The target was a winged helix-turn-helix domain-containing protein from unclassified Polynucleobacter.

Target sequence: MMQYLSVFEALGNQTRLNAFNFIYRSGQNGARPKDIIEQYGLDSGTLDFHLKKLMAVNLITLRKGGTKGRYFPNQDLPKGLNQLFAEELLPH

Starting nanobody, numbered sequentially along the chain: QVQLQQSGGGLVQAGGSLRLSCAASGRTSSIVIMGWFRQAPGKEREFVGGIWWSDGSTTYADSVRGRFTISRDDAKATVYLQMNSLKPEDTAVYYCATLERQRRGGVLSLYVIWGQGTQVTVSS

This is the structural model for those sequences.
Amino acid sequence: MMQYLSVFEALGNQTRLNAFNFIYRSGQNGARPKDIIEQYGLDSGTLDFHLKKLMAVNLITLRKGGTKGRYFPNQDLPKGLNQLFAEELLPH
Amino acid sequence: QVQLQQSGGGLVQAGGSLRLSCAASGRTSSIVIMGWFRQAPGKEREFVGGIWWSDGSTTYADSVRGRFTISRDDAKATVYLQMNSLKPEDTAVYYCATLERQRRGGVLSLYVIWGQGTQVTVSS
């Protein structure tokens, strides 16, 4: 119950939604903050604020590998949210 | 794309009830979640409640829990907000919203689609 409230509130901000979209589509490769900044013309402070919000609701995780971290979609995304991204898996 | 058309609302005495409707049209097969938000003058927009389309499960903000109920009509692609035991503090413009996938410039993204808003006024 409370999980859905947090998720919808978090995705109701377009900048935060754009960042989540980028991270989700990066899949197993992960997303570097600098690539998100370049794609959407954000400053790093603004992006950092939104990434922290997405982590707080368990939509993304931060993993460090080598010299810098990457953000990944959480494997336990809410059930309904997974349906939003299943478009490419619906051939019919 | 999805369009949301709201109806209902108006003026009601404290303790009364209203039912808001939000009808989706266009690509309604892509609806996954619908929600209600409200914004009172001079305040930030706040989440009221939402419904997952797949199983009908609902979530409510603490301020409305037990008084407001969200339901849906799958055939009409319509969501309802039943507001009972209304208080003057519930006075606001109410918006329905959904998430929609759109491809723009080759990039698949999610957008929040908003209804036009409807005024609810609760007099003491």
């Amino acid at each position: 119950m409370m999980q859905y409230l947090s998720v919808f509130e978090a995705l109701g901000n377009q900048t935060r939604l754009n960042a989540f979209n980028f991270i989700y589509r990066s899949g197993q490769n992960g997303a570097r903050p600098k690539d998100i900044i370049e794609q959407y013309g954000l400053d790093s402070g603004t992006l950092d604020f939104h990434l922290k919000k997405l982590m707080a609701v368990n939509l993304i995780t931060l993993r460090k590998g080598g010299t810098k971290g990457r953000y990944f979609p959480n494997q336990d995304l809410p059930k309904g949210l997974n349906q939003l991204f299943a478009e490419e898996l619906l051939p019919h | 794309q999805v369009q949301l058309q709201q109806s209902g609302g108006g003026l009601v005495q404290a303790g009364g009830s209203l039912r808001l409707s939000c009808a989706a049209s266009g690509r309604t097969s892509s609806i996954v979640i619908m929600g209600w938000f409200r914004q009172a003058p001079g305040k930030e927009r706040e989440f009221v409640g939402g419904i997952w389309w797949s199983d009908g499960s609902t979530t409510y903000a603490d301020s409305v829990r037990g008084r407001f109920t969200i339901s849906r009509d799958d055939a009409k692609a319509t969501v309802y907000l039943q507001m009972n035991s209304l208080k003057p503090e519930d006075t606001a413009v109410y918006y329905c919203a959904t998430l929609e996938r759109q491809r723009r410039g080759g990039v698949l993204s999610l957008y929040v689609i908003w209804g036009q808003g409807t005024q609810v006024t609760v007099s003491s």

All structures and effects on binding described here were computed, and none was measured.

## Variant 1: L108H and V112L

In the binder's CDR3, L108 grazed target N21, R25, E87 and E88, while V112 rested on target G12. Predicted binding after L108H and V112L was better than that of the starting design, and this variant became the reference, the basis for further mutations. H108 brushed only R25, whereas L112 covered both G12 and N13, suggesting that the longer aliphatic side chain helped.

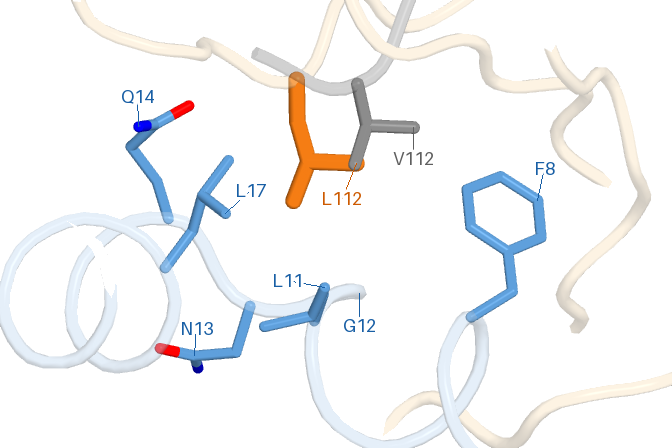
V112L beside target G12 and N13, with the old side chain gray, the new one orange and target residues blue. Dashes in these pictures mark polar contacts in a single prediction; the description keeps to bonds found in a majority of the models.

## Variant 2: V32L and I33T

In CDR1, V32 lay against target G80 and L84, and I33 against target F8. Once V32L and I33T were in the sequence, computed affinity was essentially unchanged, and the reference stood. L32 kept only L84, while T33 exchanged F8 for target L84 and a hydrogen bond to target Y4. Gains and losses may have cancelled.

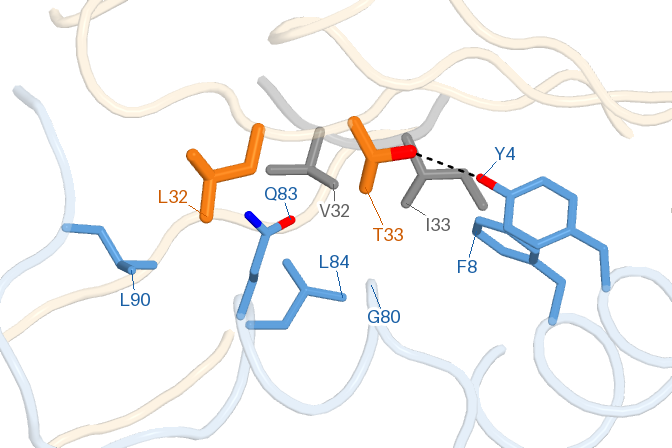
V32L and I33T with target Y4, F8, G80 and L84.

## Variant 3: G50R and G106S

G50 in CDR2 just reached target F8, and G106 in CDR3 made no lasting contact. With G50R and G106S, affinity was expected to decrease sharply. The binder could not be placed reliably, possibly because a long, charged arginine fitted poorly beside the aromatic ring.

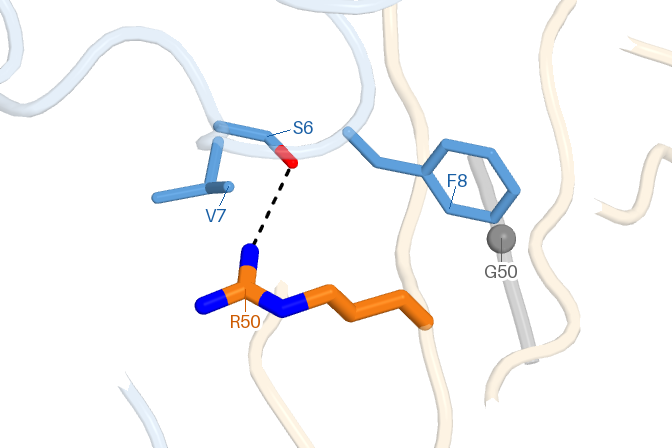
G50R near target S6, V7 and F8.

## Variant 4: Y111K and L112V

Y111K and L112V altered CDR3, where Y111 skimmed target Q14 and L17 and L112 covered G12 and N13. Built from the reference, this variant was modelled as neither stronger nor weaker and was not retained. Both new side chains made only glancing contacts, but binder L110 exchanged target L17 for F20, which perhaps compensated.

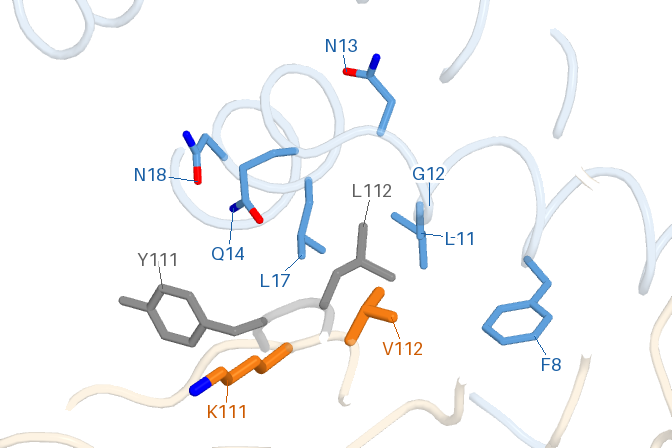
Y111K and L112V with target G12, N13, Q14 and L17.

## Variant 5: H108Y and L112Q

Binder H108 lightly touched target R25, and L112 sat on target G12 and N13. The predicted effect of H108Y and L112Q on binding was negative. No dependable complex emerged, although a polar amide plausibly substituted poorly for leucine's nonpolar surface.

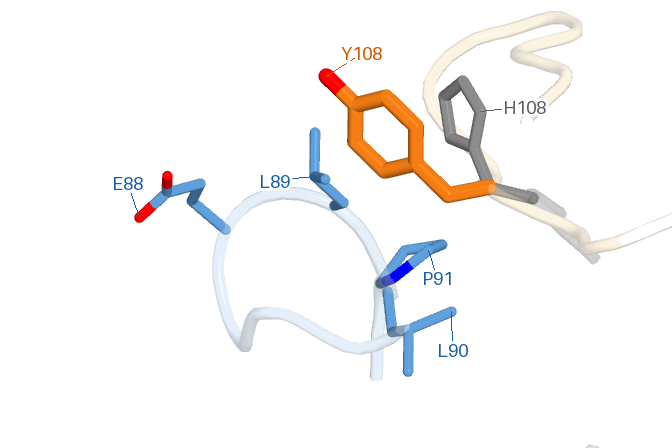
H108Y, overlaid on the reference pose, near target E88, L89, L90 and P91.

## Variant 6: R101Y and V107S

In CDR3, R101 had no persistent partner in the reference, while V107 leaned on target R25. For R101Y and V107S, the prediction was that binding improved, and both entered the reference. Y101 packed against target L84, and S107 loosened from R25. The binder also shifted, bringing its W52 onto target V7 and its S57 into a hydrogen bond with target K79. An aromatic ring probably suited the nonpolar L84, though neither mutation was tested alone.

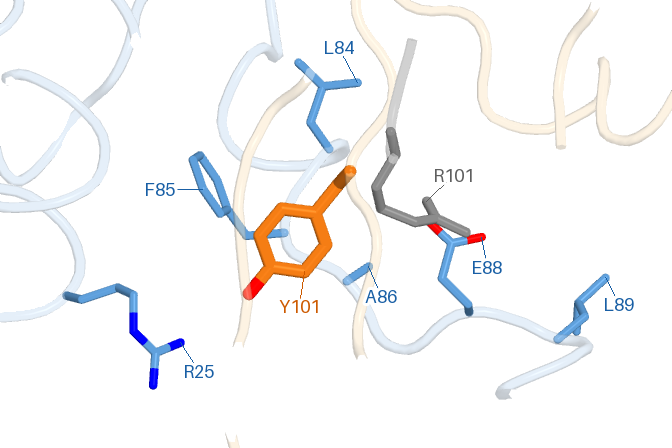
R101Y with target R25, L84 and F85.

## Variant 7: Y111L and L112S

Binder Y111 grazed target L17, next to L112 on target G12 and N13. Modelled binding after Y111L and L112S was far worse than that of the reference. No credible pose remained, perhaps because shrinking both residues removed too much packing surface from CDR3.

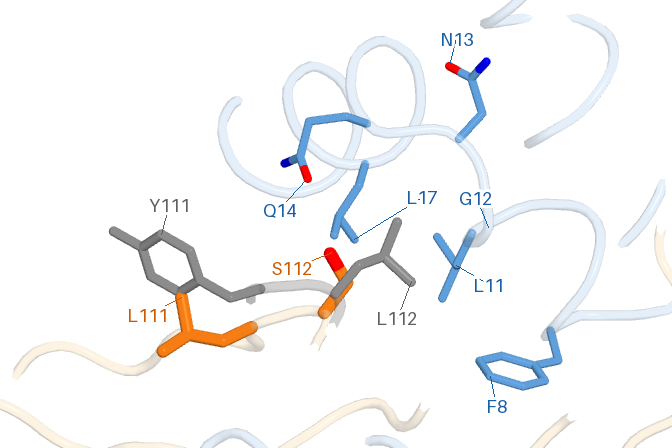
Y111L and L112S, overlaid on the reference pose, near target G12, N13 and L17.

## Variant 8: W52E and Y101R

W52 in CDR2 contacted target V7, K79 and L81, and Y101 in CDR3 contacted target L84. Once W52E and Y101R were introduced, predicted affinity was much lower. In a shifted pose, E52 only brushed target Y4 and L5, R101 found no stable partner, and binder S57 lost its bond to K79. Charged side chains seemed poor replacements for aromatic ones on these largely nonpolar patches.

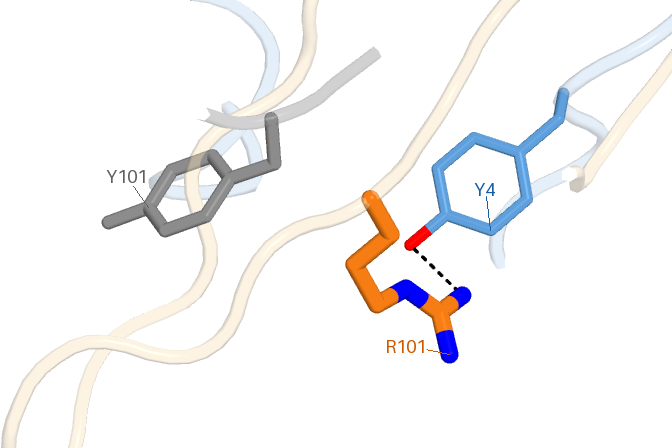
Y101R near target Y4, with the reference binder overlaid on the new pose.

## Variant 9: I33T and S109N

Binder I33 rested on target F8, and S109 in CDR3 lay at the edge of target N21. With I33T and S109N, affinity was expected to fall steeply. The complex was too uncertain to assign contacts. Since I33T had been tolerated in variant 2, suspicion fell on S109N, although the background differed.

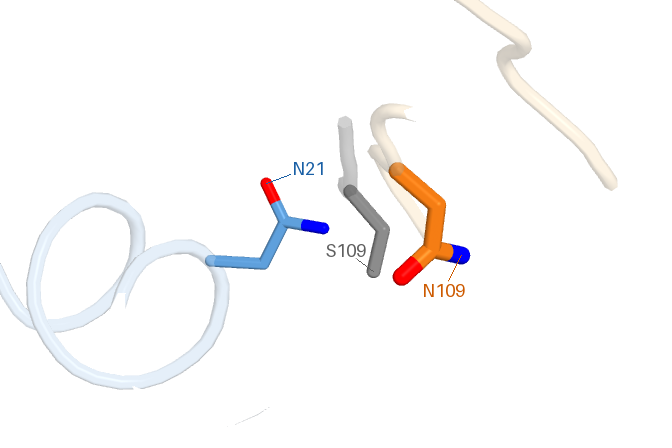
S109N beside target N21.

## Variant 10: S107G and L112Y

S107G and L112Y replaced a binder serine skimming target R25 and the leucine on target G12 and N13. The resulting variant was predicted to be a much weaker binder than the reference. G107 still grazed R25, while Y112 packed against target F8, L11, G12 and L17 and hydrogen-bonded to the F8 and G12 backbones. However, the binder moved, parting its W52 from target V7 and its S57 from K79. Accommodating the ring may have cost more than it returned.

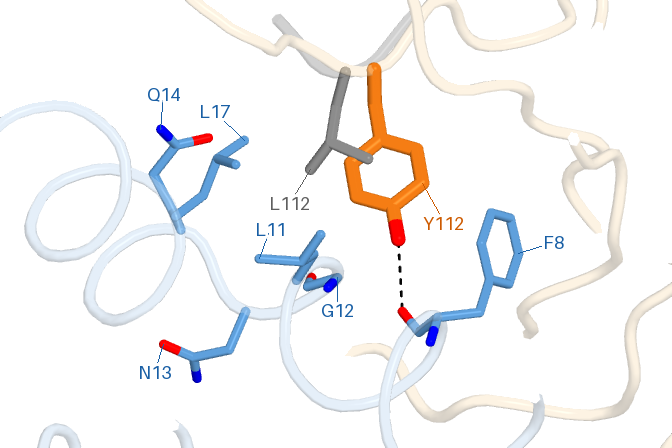
L112Y among target F8, L11, G12 and L17.

## Variant 11: T98F and L110T

In CDR3, T98 scarcely met target F8, whereas L110 nestled among target L17, F20, L84 and F85, with a backbone hydrogen bond to N21. The computed effect of T98F and L110T on binding was strongly negative. No reliable pose was found. Threonine probably filled the hydrophobic pocket poorly, and F98 may have added crowding.

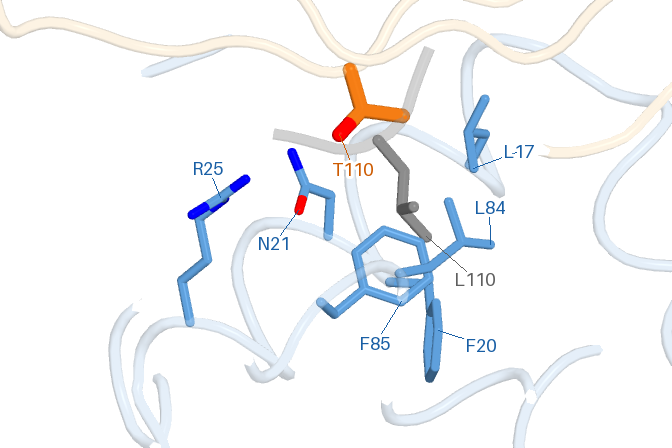
L110T among target L17, F20, L84 and F85.

## Variant 12: R104G and L112P

R104 in CDR3 had no consistent contact, while L112 lay on target G12 and N13. For R104G and L112P, the prediction was that binding deteriorated severely. The binder's placement became uncertain. Proline restricts the backbone and glycine frees it, so either could have disturbed the loop.

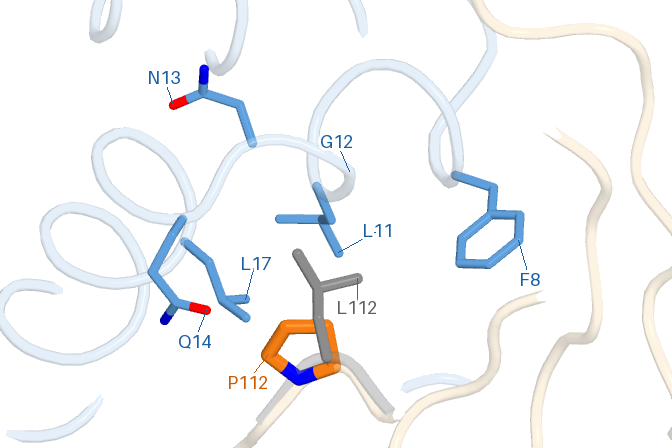
L112P, overlaid on the reference pose, near target G12, N13 and Q14.

## Variant 13: I33M and M34I

In CDR1, I33 packed against target F8, which M34 only grazed. Predicted binding after I33M and M34I was on par with that of the reference, which was kept. Each new residue reproduced its predecessor's contact, consistent with a conservative exchange of hydrophobic side chains.

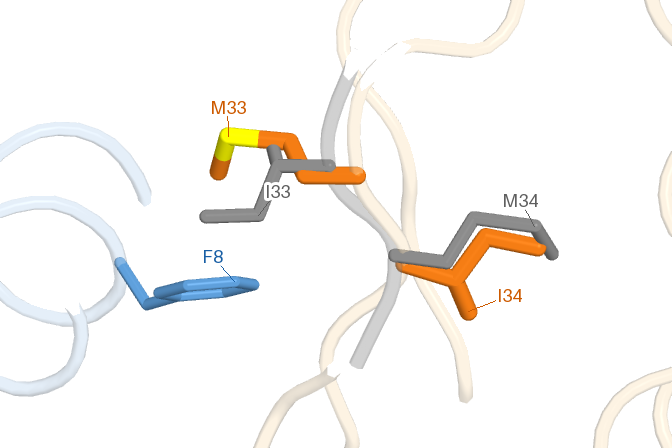
I33M and M34I beside target F8.

## Variant 14: A97K and S109H

A97 and S109 in CDR3 made marginal contact with target F8 and N21, respectively. Once A97K and S109H were in place, computed affinity was far lower. No trustworthy structure was available to explain this, but both side chains grew, and space at either position may have been limited.

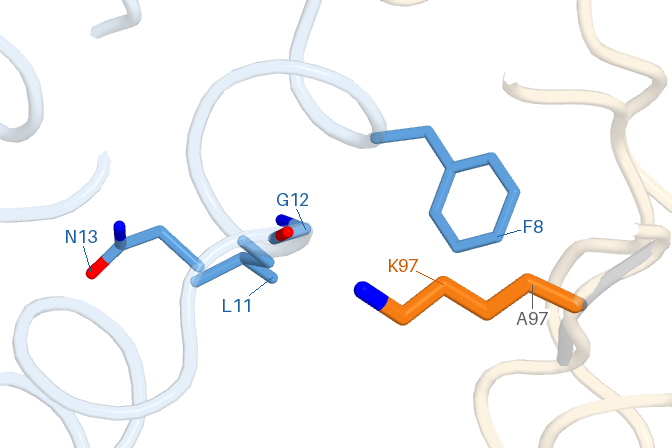
A97K, overlaid on the reference pose, near target F8, L11 and G12.

## Variant 15: T98S and L112F

Binder T98 brushed target F8, and L112 covered target G12 and N13. With T98S and L112F, affinity was expected to decrease. S98 made no stable contact, and F112 settled on target F8, L11 and G12. Binder W52 lost target L81 and binder L99 lost target L17, again suggesting that a ring at 112 disrupted packing elsewhere.

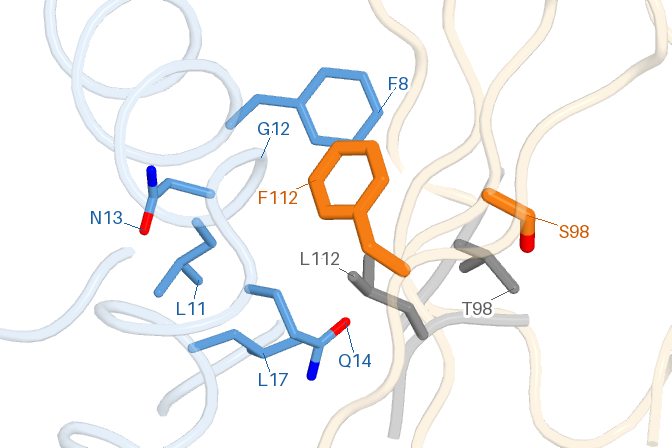
T98S and L112F with target F8, L11, G12 and N13.

## Variant 16: G35F and H108L

G35F changed a CDR1 glycine that hardly reached target F8, and H108L restored the original leucine where histidine had skimmed target R25. This variant was modelled as the stronger binder and replaced the reference. F35 packed against target F8 and L11, while L108 met target R25 and L90 and formed a backbone hydrogen bond to N21. Binder Y101 also gained a hydrogen bond to R25. The ring plausibly filled space left by glycine, though either mutation could have contributed.

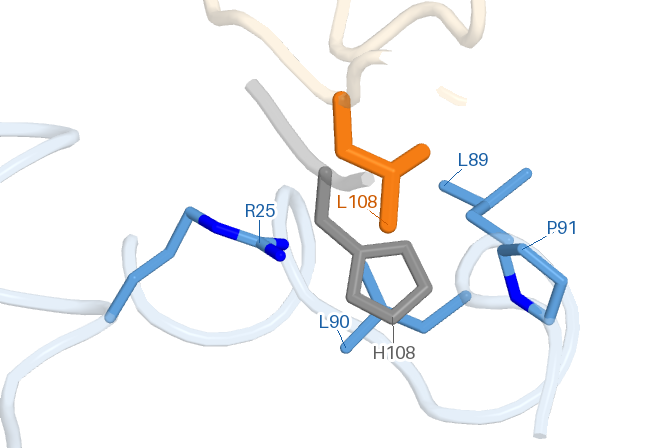
H108L with target R25, L89, L90 and P91.

## Variant 17: I33L and S57R

Binder I33 touched target F8, and S57 in CDR2 hydrogen-bonded to target K79. The predicted effect of I33L and S57R on binding was negative. L33 retained F8, but R57 had no lasting partner, and binder W52 and D55 lost their packing against K79. Placing a positive charge near that lysine was the likelier cause.

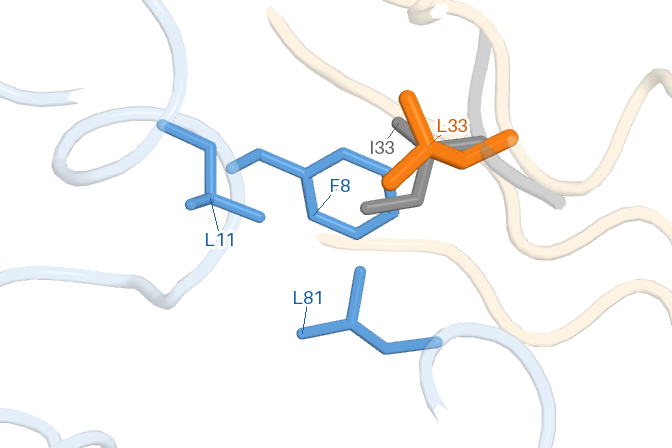
I33L with target F8, L11 and L81.

## Variant 18: R27D and L112V

R27 in CDR1 grazed target L89, while binder L112 now contacted target G12, N13 and L17, with a backbone hydrogen bond to Q14. For R27D and L112V, the prediction was that binding deteriorated greatly. D27 made no stable contact, V112 kept only the backbone bond, and a shift took binder W52 off target V7 and P78. Because valine had been tolerated in variant 4, the charge reversal or the changed background may have mattered.

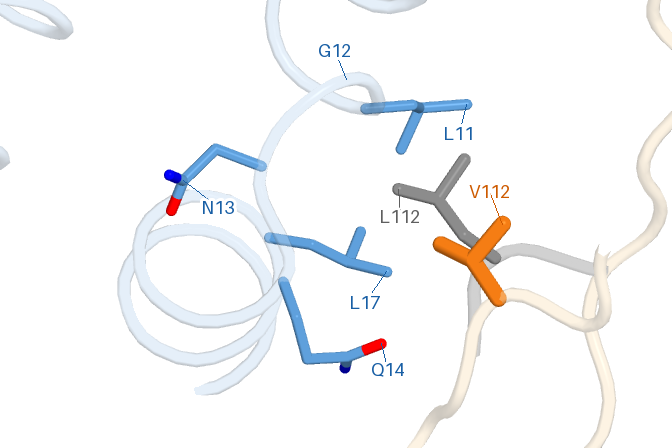
L112V with target G12, N13, Q14 and L17.

## The final design

Variant 16 was the best overall, differing from the start by G35F, R101Y, V107S and V112L. Its predicted binding was far better than that of the starting design, with moderate confidence in the modelled interface.

Final sequence: QVQLQQSGGGLVQAGGSLRLSCAASGRTSSIVIMFWFRQAPGKEREFVGGIWWSDGSTTYADSVRGRFTISRDDAKATVYLQMNSLKPEDTAVYYCATLEYQRRGGSLSLYLIWGQGTQVTVSS

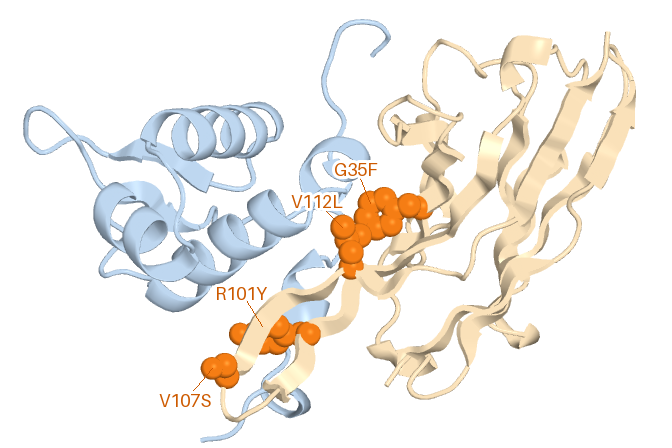
The final complex, with the target pale blue, the binder pale orange and side chains that differ from the start as orange spheres.

## What the target favored

The predictions favored a mainly hydrophobic interface. Binder F35 and W52, with a nonpolar residue at 33, gathered around target F8, supported by framework F47. In CDR3, L99 and L110 spanned target L17 and L84, and aromatic Y101 covered target L84, F85 and L90. Leucine appeared the best fit at binder position 112, against target G12 and N13. Polar contacts completed the site, with binder D55 and S57 engaging target K79, Y101 bonding to target R25, and the CDR3 backbone bonding to target Q14 and N21.

Because mutations came in pairs, individual preferences remained inferences. With that caveat, the predictions argued against charged residues at binder positions 50, 52 and 97, a positive charge at 57, larger side chains at 109, a small polar residue at 110, and aromatic, polar or proline residues at 112.